# Designing a minibinder against peptidase M22 glycoprotease

The target is peptidase M22 glycoprotease from Verrucomicrobiota.

Target sequence: MKTLAIEFSTDQRSVAVLEDENVRGAAMETATRETHAFALIEQALAQAGMQREEIECLAIGIGPGSYTGIRAAIAIAQGWQLARPIQLAGVSSVESLVFEAQQKAIFGKVDIVIDAQRNEFYLANYEVNATGWREIEPLRLVTLDQVNVRLGANEILVGPEVTRWFKDGTVLFPSANNLGRLAAAKKSFLTAENLRPIYLREVSFVKAPPPRVIPVG

Starting binder: DDDDDDFVIYKIYSKKSGEEYIVVLLFLDDGTVWAFVFTKNGDVLFEKNITEEEAEKLVEKYKKLQK

Modelled complex:
């Protein structure tokens, strides 16, 4: 199965082209204000020696993380599916980061920490070893102080830019390579309707910037 | 819920060329639009962050091809 993986949930935006679980091409950029999604896709396809028409599955990082990046990846997947018959897979940032940790031999009590803005964090707790991992506590929103309690319990914090808030943490980013490997191994496909970002914050709780005024006429 | 749909996709068929165009508009929090256009064959014709006014013109351009 030929898979294109799109991982835009952090500032390290990546794409990968896989044949089954084997990465054949990859591209990465550090995000700016502009999105260069199709440049990355073309670069990964060229490295793999594949054409866009050969892709049978789009694997999407569904977060949590950068709302704009995740929605861009989902928009690409849904637009592509309207053009061609293609299967869709979603993989959370938590699953990707746990796999990244395992691949780097980060074992023991591993806590996935992802910035949720407004001094809150997504937190999930895992036991990780060389043969696999096990969820101890599911993904939830917590305060900065609640994460600090885990540091006192001799647990390993991992996540994108995690040292920005927790100096003893270990910085890890989800990657399209591992996203694609997880999707290919699981073979758990979704409809476009069910390909949705992970978002745990209630809308009424969110403090938005001043509403955008839509011009009339 | 209803706030999850922050993008719009137009599927536009041109009788003249026999081509199908997929126009995607992602509405961003800063009031701009990330827009891209591609064909069924995978050709990417446009990818840019643009204004809402420019996005309307982009859609109008492709809608004129439905004749």
């Amino acid at each position: 199965m030929k898979t294109l993986a799109i991982e835009f949930s952090t500032d390290q935006r990546s794409v990968a082209v896989l044949e089954d679980e084997n990465v054949r091409g990859a591209a990465m950029e550090t995000a700016t204000r502009e999105t260069h999604a199709f440049a990355l896709i073309e670069q990964a396809l060229a490295q793999a020696g594949m054409q866009r028409e050969e892709i049978e599955c789009l694997a999407i990082g569904i977060g949590p993380g950068s709302y704009t990046g995740i929605r861009a990846a989902i928009a690409i997947a849904q637009g592509w599916q309207l053009a061609r018959p293609i299967q869709l897979a979603g993989v959370s940032s938590v699953e990707s980061l746990v796999f990244e940790a395992q691949q780097k031999a980060i074992f023991g009590k591993v806590d996935i920490v992802i910035d949720a803005q407004r001094n809150e964090f997504y937190l999930a707790n895992y036991e990780v070893n060389a043969t696999g991992w096990r969820e101890i506590e599911p993904l939830r929103l917590v305060t900065l102080d609640q994460v600090n309690v885990r540091l006192g319990a001799n647990e390993i914090l991992v996540g994108p830019e995690v040292t920005r808030w927790f100096k003893d943490g270990t910085v890890l980013f989800p990657s399209a390579n591992n996203l694609g490997r997880l999707a290919a191994a699981k073979k758990s496909f979704l409809t476009a309707e069910n390909l949705r970002p992970i978002y745990l914050r209630e809308v009424s709780f969110v403090k938005a910037p001043p509403p955008r005024v839509i011009p009339v006429g | 819920d209803d706030d999850d749909d922050d993008f719009v996709i137009y599927k536009i068929y041109s009788k003249k060329s026999g081509e199908e165009y997929i126009v995607v508009l992602l509405f961003l929090d800063d009031g701009t639009v990330w827009a891209f256009v591609f064909t069924k064959n995978g050709d990417v014709l446009f990818e840019k962050n643009i204004t809402e006014e420019e996005a309307e013109k982009l859609v109008e351009k492709y809608k004129k091809l439905q004749k």

All structures and binding outcomes here are computed predictions, with no measurements behind them.

1. This candidate combines two strand edits, Phe27Trp and Glu47Ser. Binder Phe27 has no stable contact, while Glu47 rests against target His36 and Phe38 and hydrogen-bonds to the backbone of Ala37 and Phe38. The predicted consequence is that binding holds, so the starting sequence remains the working design. The binder shifts, and Ser47 keeps only target Phe38, but Trp27 and Asp29 gain hydrogen bonds to target Arg71 and Thr68, respectively. Gains and losses may cancel.

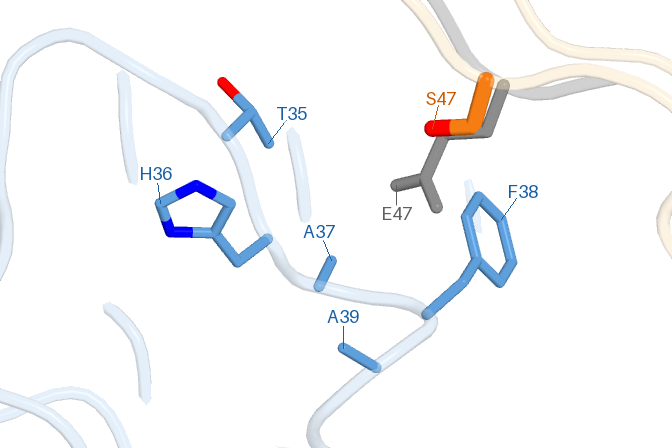
Glu47Ser beside target His36, Ala37 and Phe38, with the old side chain gray, the new one orange and target residues blue. These views use one predicted model apiece and draw its polar contacts as dashes; the text counts only contacts that most of the models share.

2. Ile9Thr alters a strand residue lying against target Gln78 and Leu82, and Glu47Gln neutralizes the side chain that bonds to the target backbone. If both are applied, binding is expected to go down. No reliable placement emerges; losing either hydrophobic surface or a charged hydrogen-bond acceptor could be responsible.

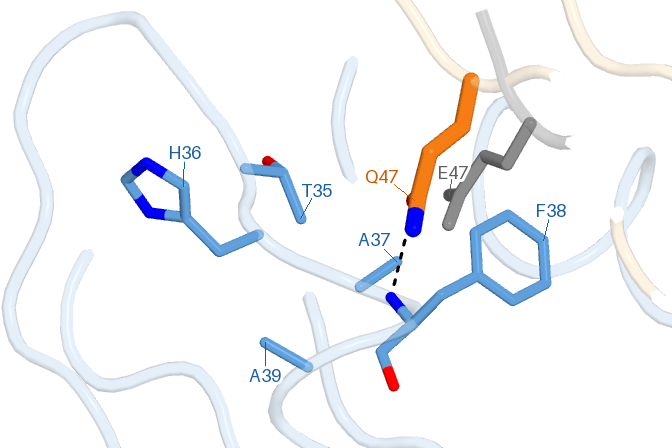
Glu47Gln beside target His36, Ala37 and Phe38.

3. Asp4Tyr replaces a loop residue salt-bridged to target Arg196, and Glu52Asp shortens a helix residue with no lasting contact. In predicted binding, the pair is neither a gain nor a loss. Tyr4 meets target Tyr67, perhaps offsetting the lost bridge, while Asp52 only grazes target Arg212.

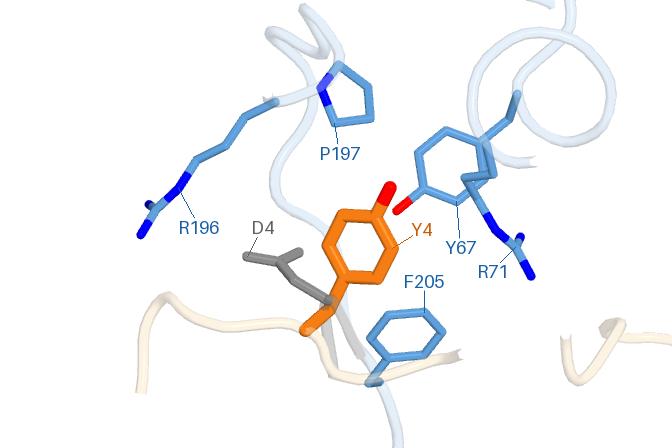
Asp4Tyr with target Tyr67, Arg71 and Arg196.

4. Asp3Ile and Asp6Asn edit the N-terminal loop, where Asp3 has no regular partner and Asp6 forms a salt bridge with target Arg71. With both in place, the binder is predicted to bind about as before. It repositions, and Asn6 only brushes Arg71, suggesting that this bridge is dispensable here.

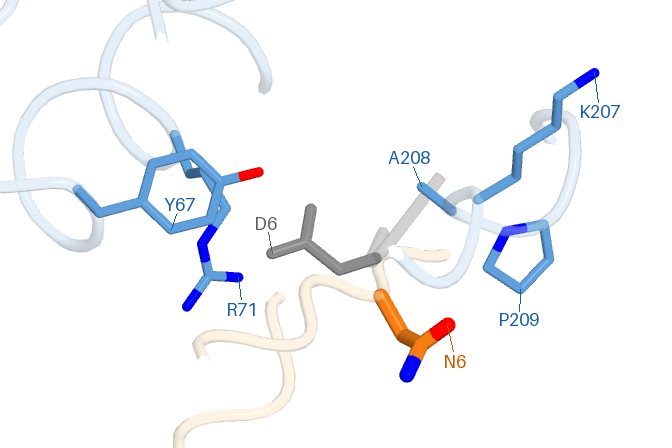
Asp6Asn with target Tyr67 and Arg71.

5. Val24Leu and Leu28Glu share a strand, where Val24 lightly touches target Ala75 and Gly79, and Leu28 just reaches target Thr68. The computed consequence is that binding worsens. The complex is too uncertain to interpret, though crowding or a poorly placed charge is plausible.

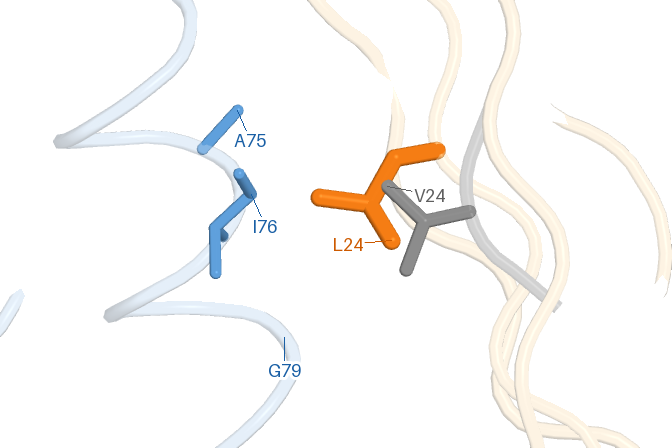
Val24Leu near target Ala75, Ile76 and Gly79.

6. Glu60Lys reverses a charge on the binder's helix, at a position without a steady target partner. If it is applied, predicted binding stays flat. Lys60 finds no partner either, which probably explains the indifference.

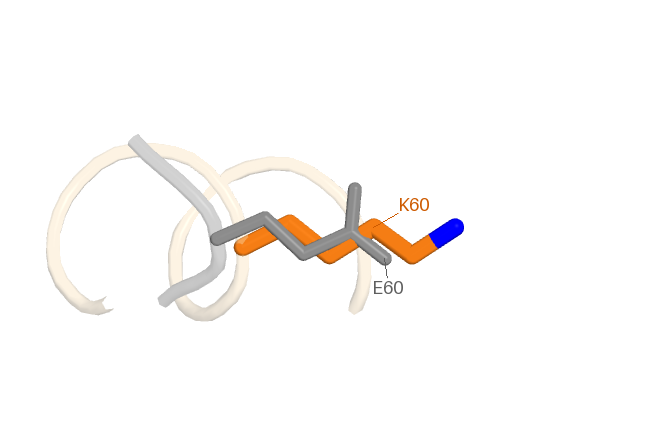
Glu60Lys, with no target residue near enough to draw.

7. Lys11Phe replaces a strand residue that hydrogen-bonds to the backbone of target Leu82. Gly42Trp enlarges a loop residue whose backbone bonds to target Arg52. In predicted binding, this is a large step backward. No dependable binding mode appears; the indole may be too bulky, or the lysine's bond may matter.

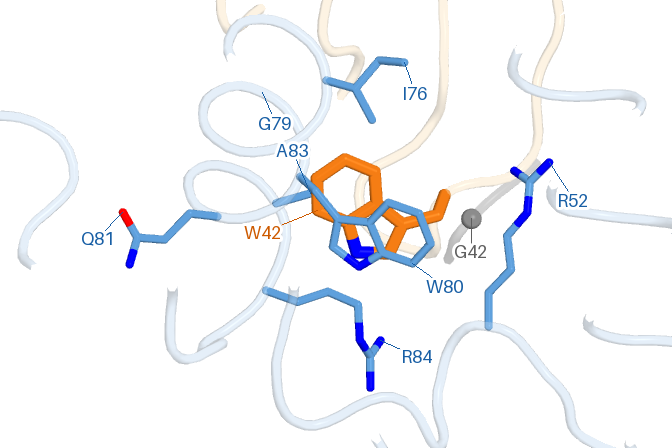
Gly42Trp laid onto the earlier design's pose, near target Arg52, Trp80 and Arg84.

8. Phe7Tyr adds a hydroxyl to a strand residue contacting target Ile74, Ala75 and Gln78. Lys40His changes a loop residue skimming target Ala83 and Arg84. Once both are made, the binder is expected to bind more loosely. Its placement is uncertain, but burying a hydroxyl against nonpolar surface is one possible cost.

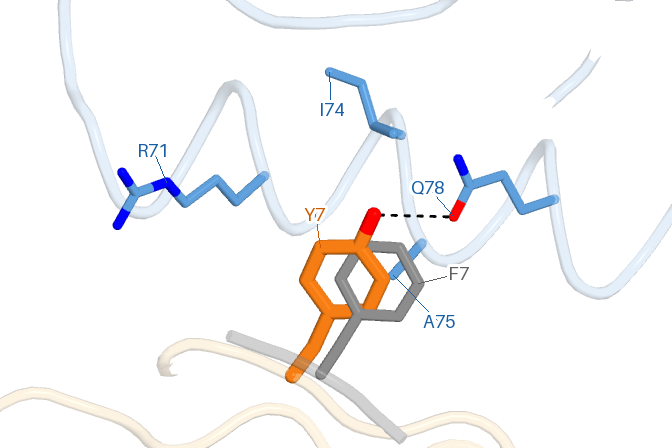
Phe7Tyr beside target Ile74, Ala75 and Gln78.

9. Trp34Tyr shrinks an aromatic strand residue that touches target Thr35, Ala37, Ala72 and Ile76. The predicted consequence is that binding improves greatly, and this becomes the working design. Tyr34 keeps only target Thr35 and Ala72, but binder Leu28 now settles against target Thr68, Phe36 against target Ala75, and Asp29 forms a salt bridge with target Arg71. The smaller ring probably lets the surrounding sheet seat better.

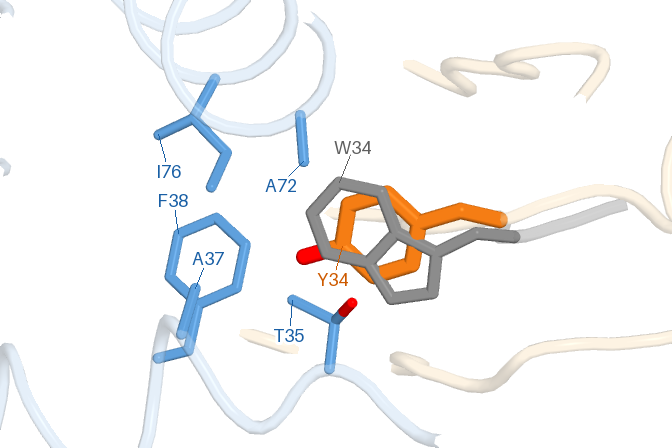
Trp34Tyr among target Thr35, Ala37, Ala72 and Ile76.

10. Asp1Tyr changes the unengaged N-terminus, and Leu26Asp replaces a strand residue resting on target Arg71 and Ala72. If both are applied, modelled binding goes down. Asp26 pairs with Arg71 but leaves Ala72, and binder Asp29 loses its own bridge to that arginine. Trading one salt bridge for another may not repay the lost packing.

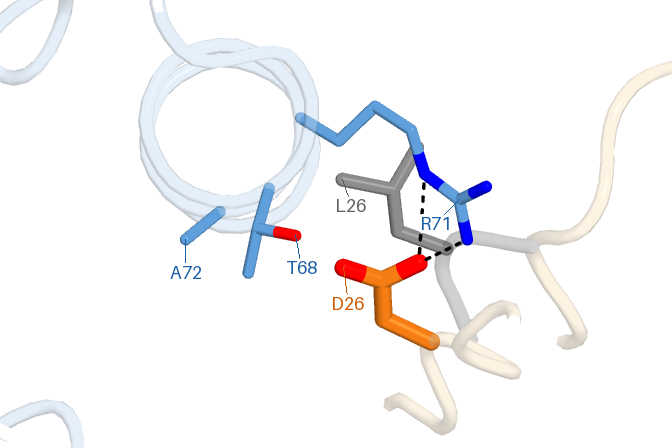
Leu26Asp beside target Thr68, Arg71 and Ala72.

11. Asp6Val edits a loop residue that has no persistent contact in the working design. In predicted binding, it is a step backward. Val6 merely grazes target Arg71, and the contacts do not explain the decline.

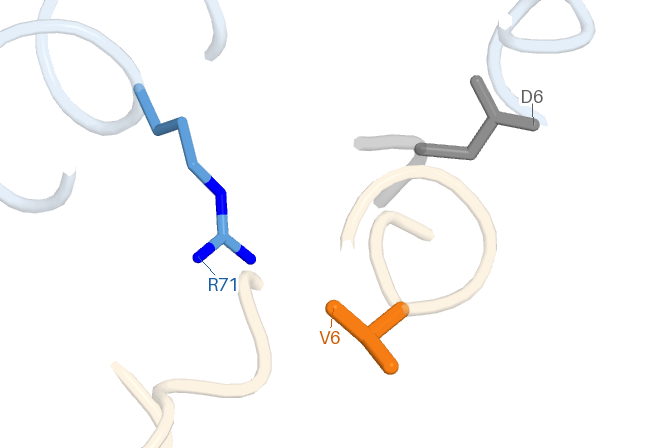
Asp6Val near target Arg71, with the old binder laid onto the new pose.

12. Leu26Asp and Tyr34Asp put acids on adjacent strands, where Leu26 covers target Arg71 and Ala72, and Tyr34 covers target Thr35 and Ala72. Once both are made, the binder is predicted to bind far more loosely. No convincing complex forms, plausibly because burying two carboxylates around an alanine is costly.

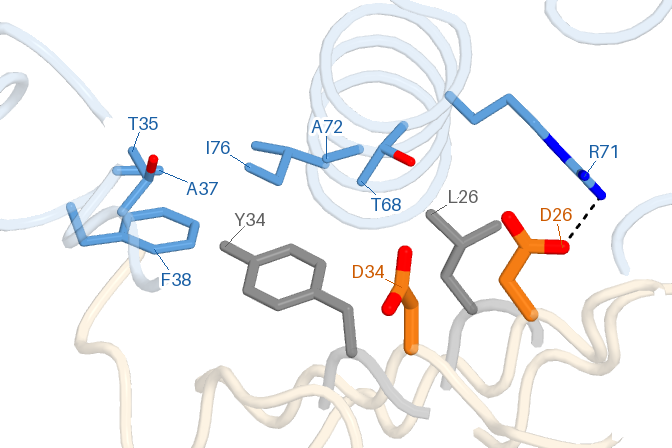
Tyr34Asp and Leu26Asp with target Thr35, Arg71 and Ala72.

13. Leu28Glu changes the strand contact with target Thr68, and Lys40Glu the loop contact with target Ala83. The expected consequence is that binding worsens. Glu40 retains its partner, but Glu28 hardly reaches Thr68, and binder Asp29 loses its bridge to target Arg71. This points toward position 28, without isolating it.

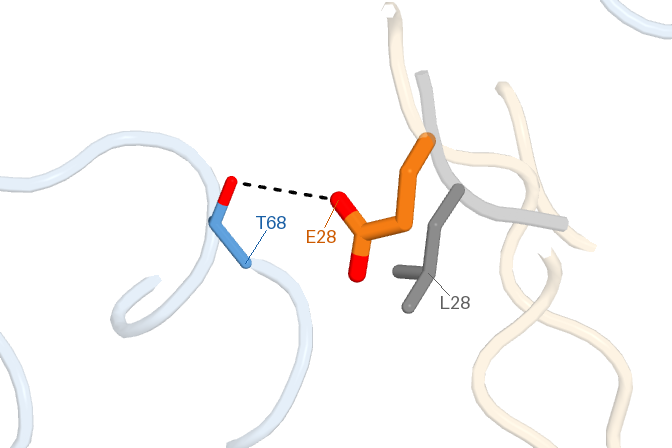
Leu28Glu beside target Thr68.

14. Lys40Arg alters the same loop contact with target Ala83, while Glu47Gln revisits the hydrogen bonds to target Ala37 and Phe38. If both are applied, predicted binding falls sharply. As with the earlier Gln47 candidate, the binder cannot be placed reliably. Backbone amides at the start of this target helix may prefer a carboxylate.

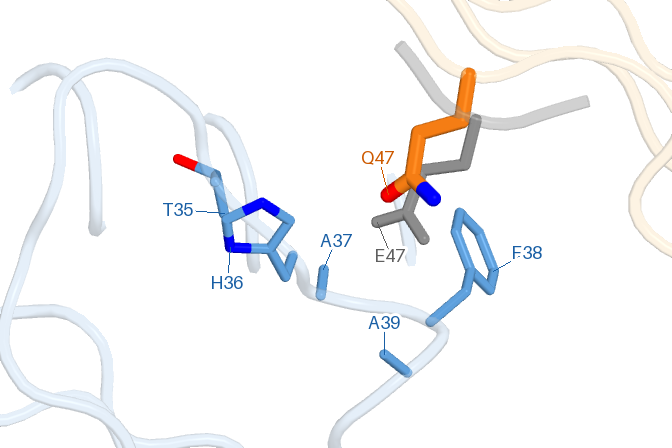
Glu47Gln near target His36, Ala37 and Phe38.

15. Leu26Trp enlarges the strand residue over target Arg71 and Ala72, and Gly42Ile adds a side chain where the loop backbone bonds to target Arg52. In computed binding, the pair is a step backward. Ile42 keeps that bond and contacts target Arg52, Trp80 and Arg84. Trp26 extends to target Thr68, while binder Leu28 loses that contact and Asp29 its salt bridge, so the indole may displace its neighbors.

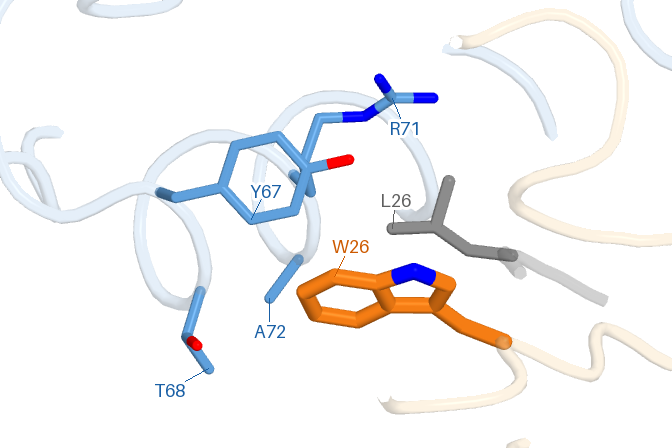
Leu26Trp beside target Thr68, Arg71 and Ala72.

16. Gly42Ile now accompanies Asp43Lys in the loop facing target Arg52, which Gly42 bonds through its backbone and Asp43 only brushes. Once both are made, the binder is predicted to bind much more tightly, and both join the working design. Ile42 preserves the bond and nestles against target Arg52, Trp80 and Arg84, while Lys43 stays peripheral. Added packing is a plausible reason, although neither edit is tested alone.

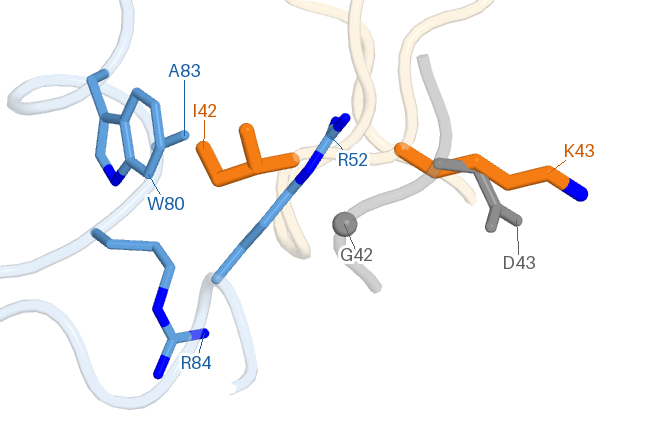
Gly42Ile and Asp43Lys with target Arg52, Trp80 and Arg84.

17. Phe7Leu trims a strand residue now touching target Ile74, Ala75, Gln78 and Pro211, and Leu25Lys changes one with no stable target contact. The predicted consequence is that binding improves, and both edits are kept. Leu7 retains target Ala75 and Pro211, Lys25 stays unengaged, and binder Asp6, Phe27 and Asp29 each lose an interaction with target Arg71. These contacts do not account for the gain.

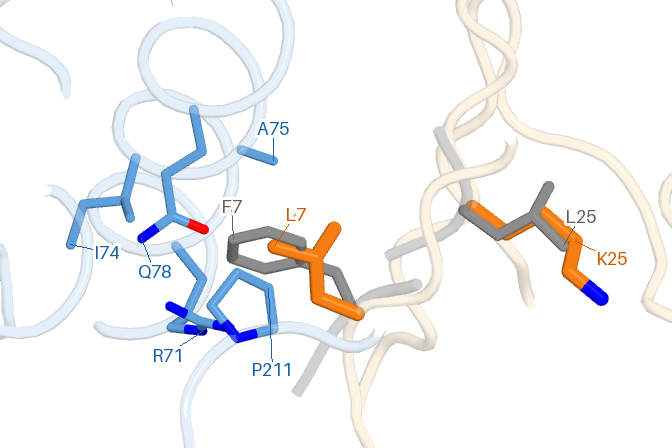
Phe7Leu and Leu25Lys with target Arg71, Ala75 and Pro211.

The best design carries Phe7Leu, Leu25Lys, Trp34Tyr, Gly42Ile and Asp43Lys. Its interface is modelled with confidence, and it is predicted to bind far better than the starting binder.

Final binder: DDDDDDLVIYKIYSKKSGEEYIVVKLFLDDGTVYAFVFTKNIKVLFEKNITEEEAEKLVEKYKKLQK

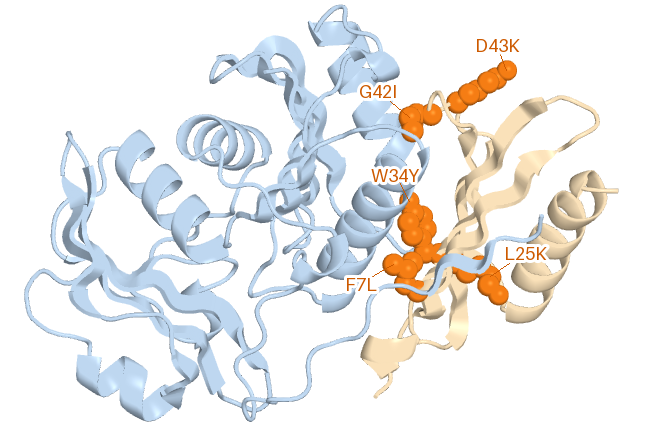
The final complex, with the target pale blue, the binder pale orange and side chains that differ from the start as orange spheres.

The predictions favor a largely hydrophobic sheet laid across the target's helical surface from Thr68 to Ala83. Binder Leu7, Ile9, Ile22, Leu26 and Leu28 supply medium-sized aliphatic side chains, while binder Phe36 and Phe38 both meet the target's Phe38. At binder position 34, tyrosine is favored over tryptophan, the only gain traced to a single edit.

Around this core, the predictions favor glutamate at binder position 47, accepting hydrogen bonds from the target backbone, and isoleucine at 42, accompanied by Lys43, against target Arg52, Trp80 and Arg84. The salt bridge from binder Asp29 to target Arg71 appears optional, since the best design lacks it.

The predictions disfavor valine at binder position 6. On the less direct evidence of paired edits, they also argue against acids at 26, 28 and 34, tryptophan at 26 or 42, and glutamine at 47.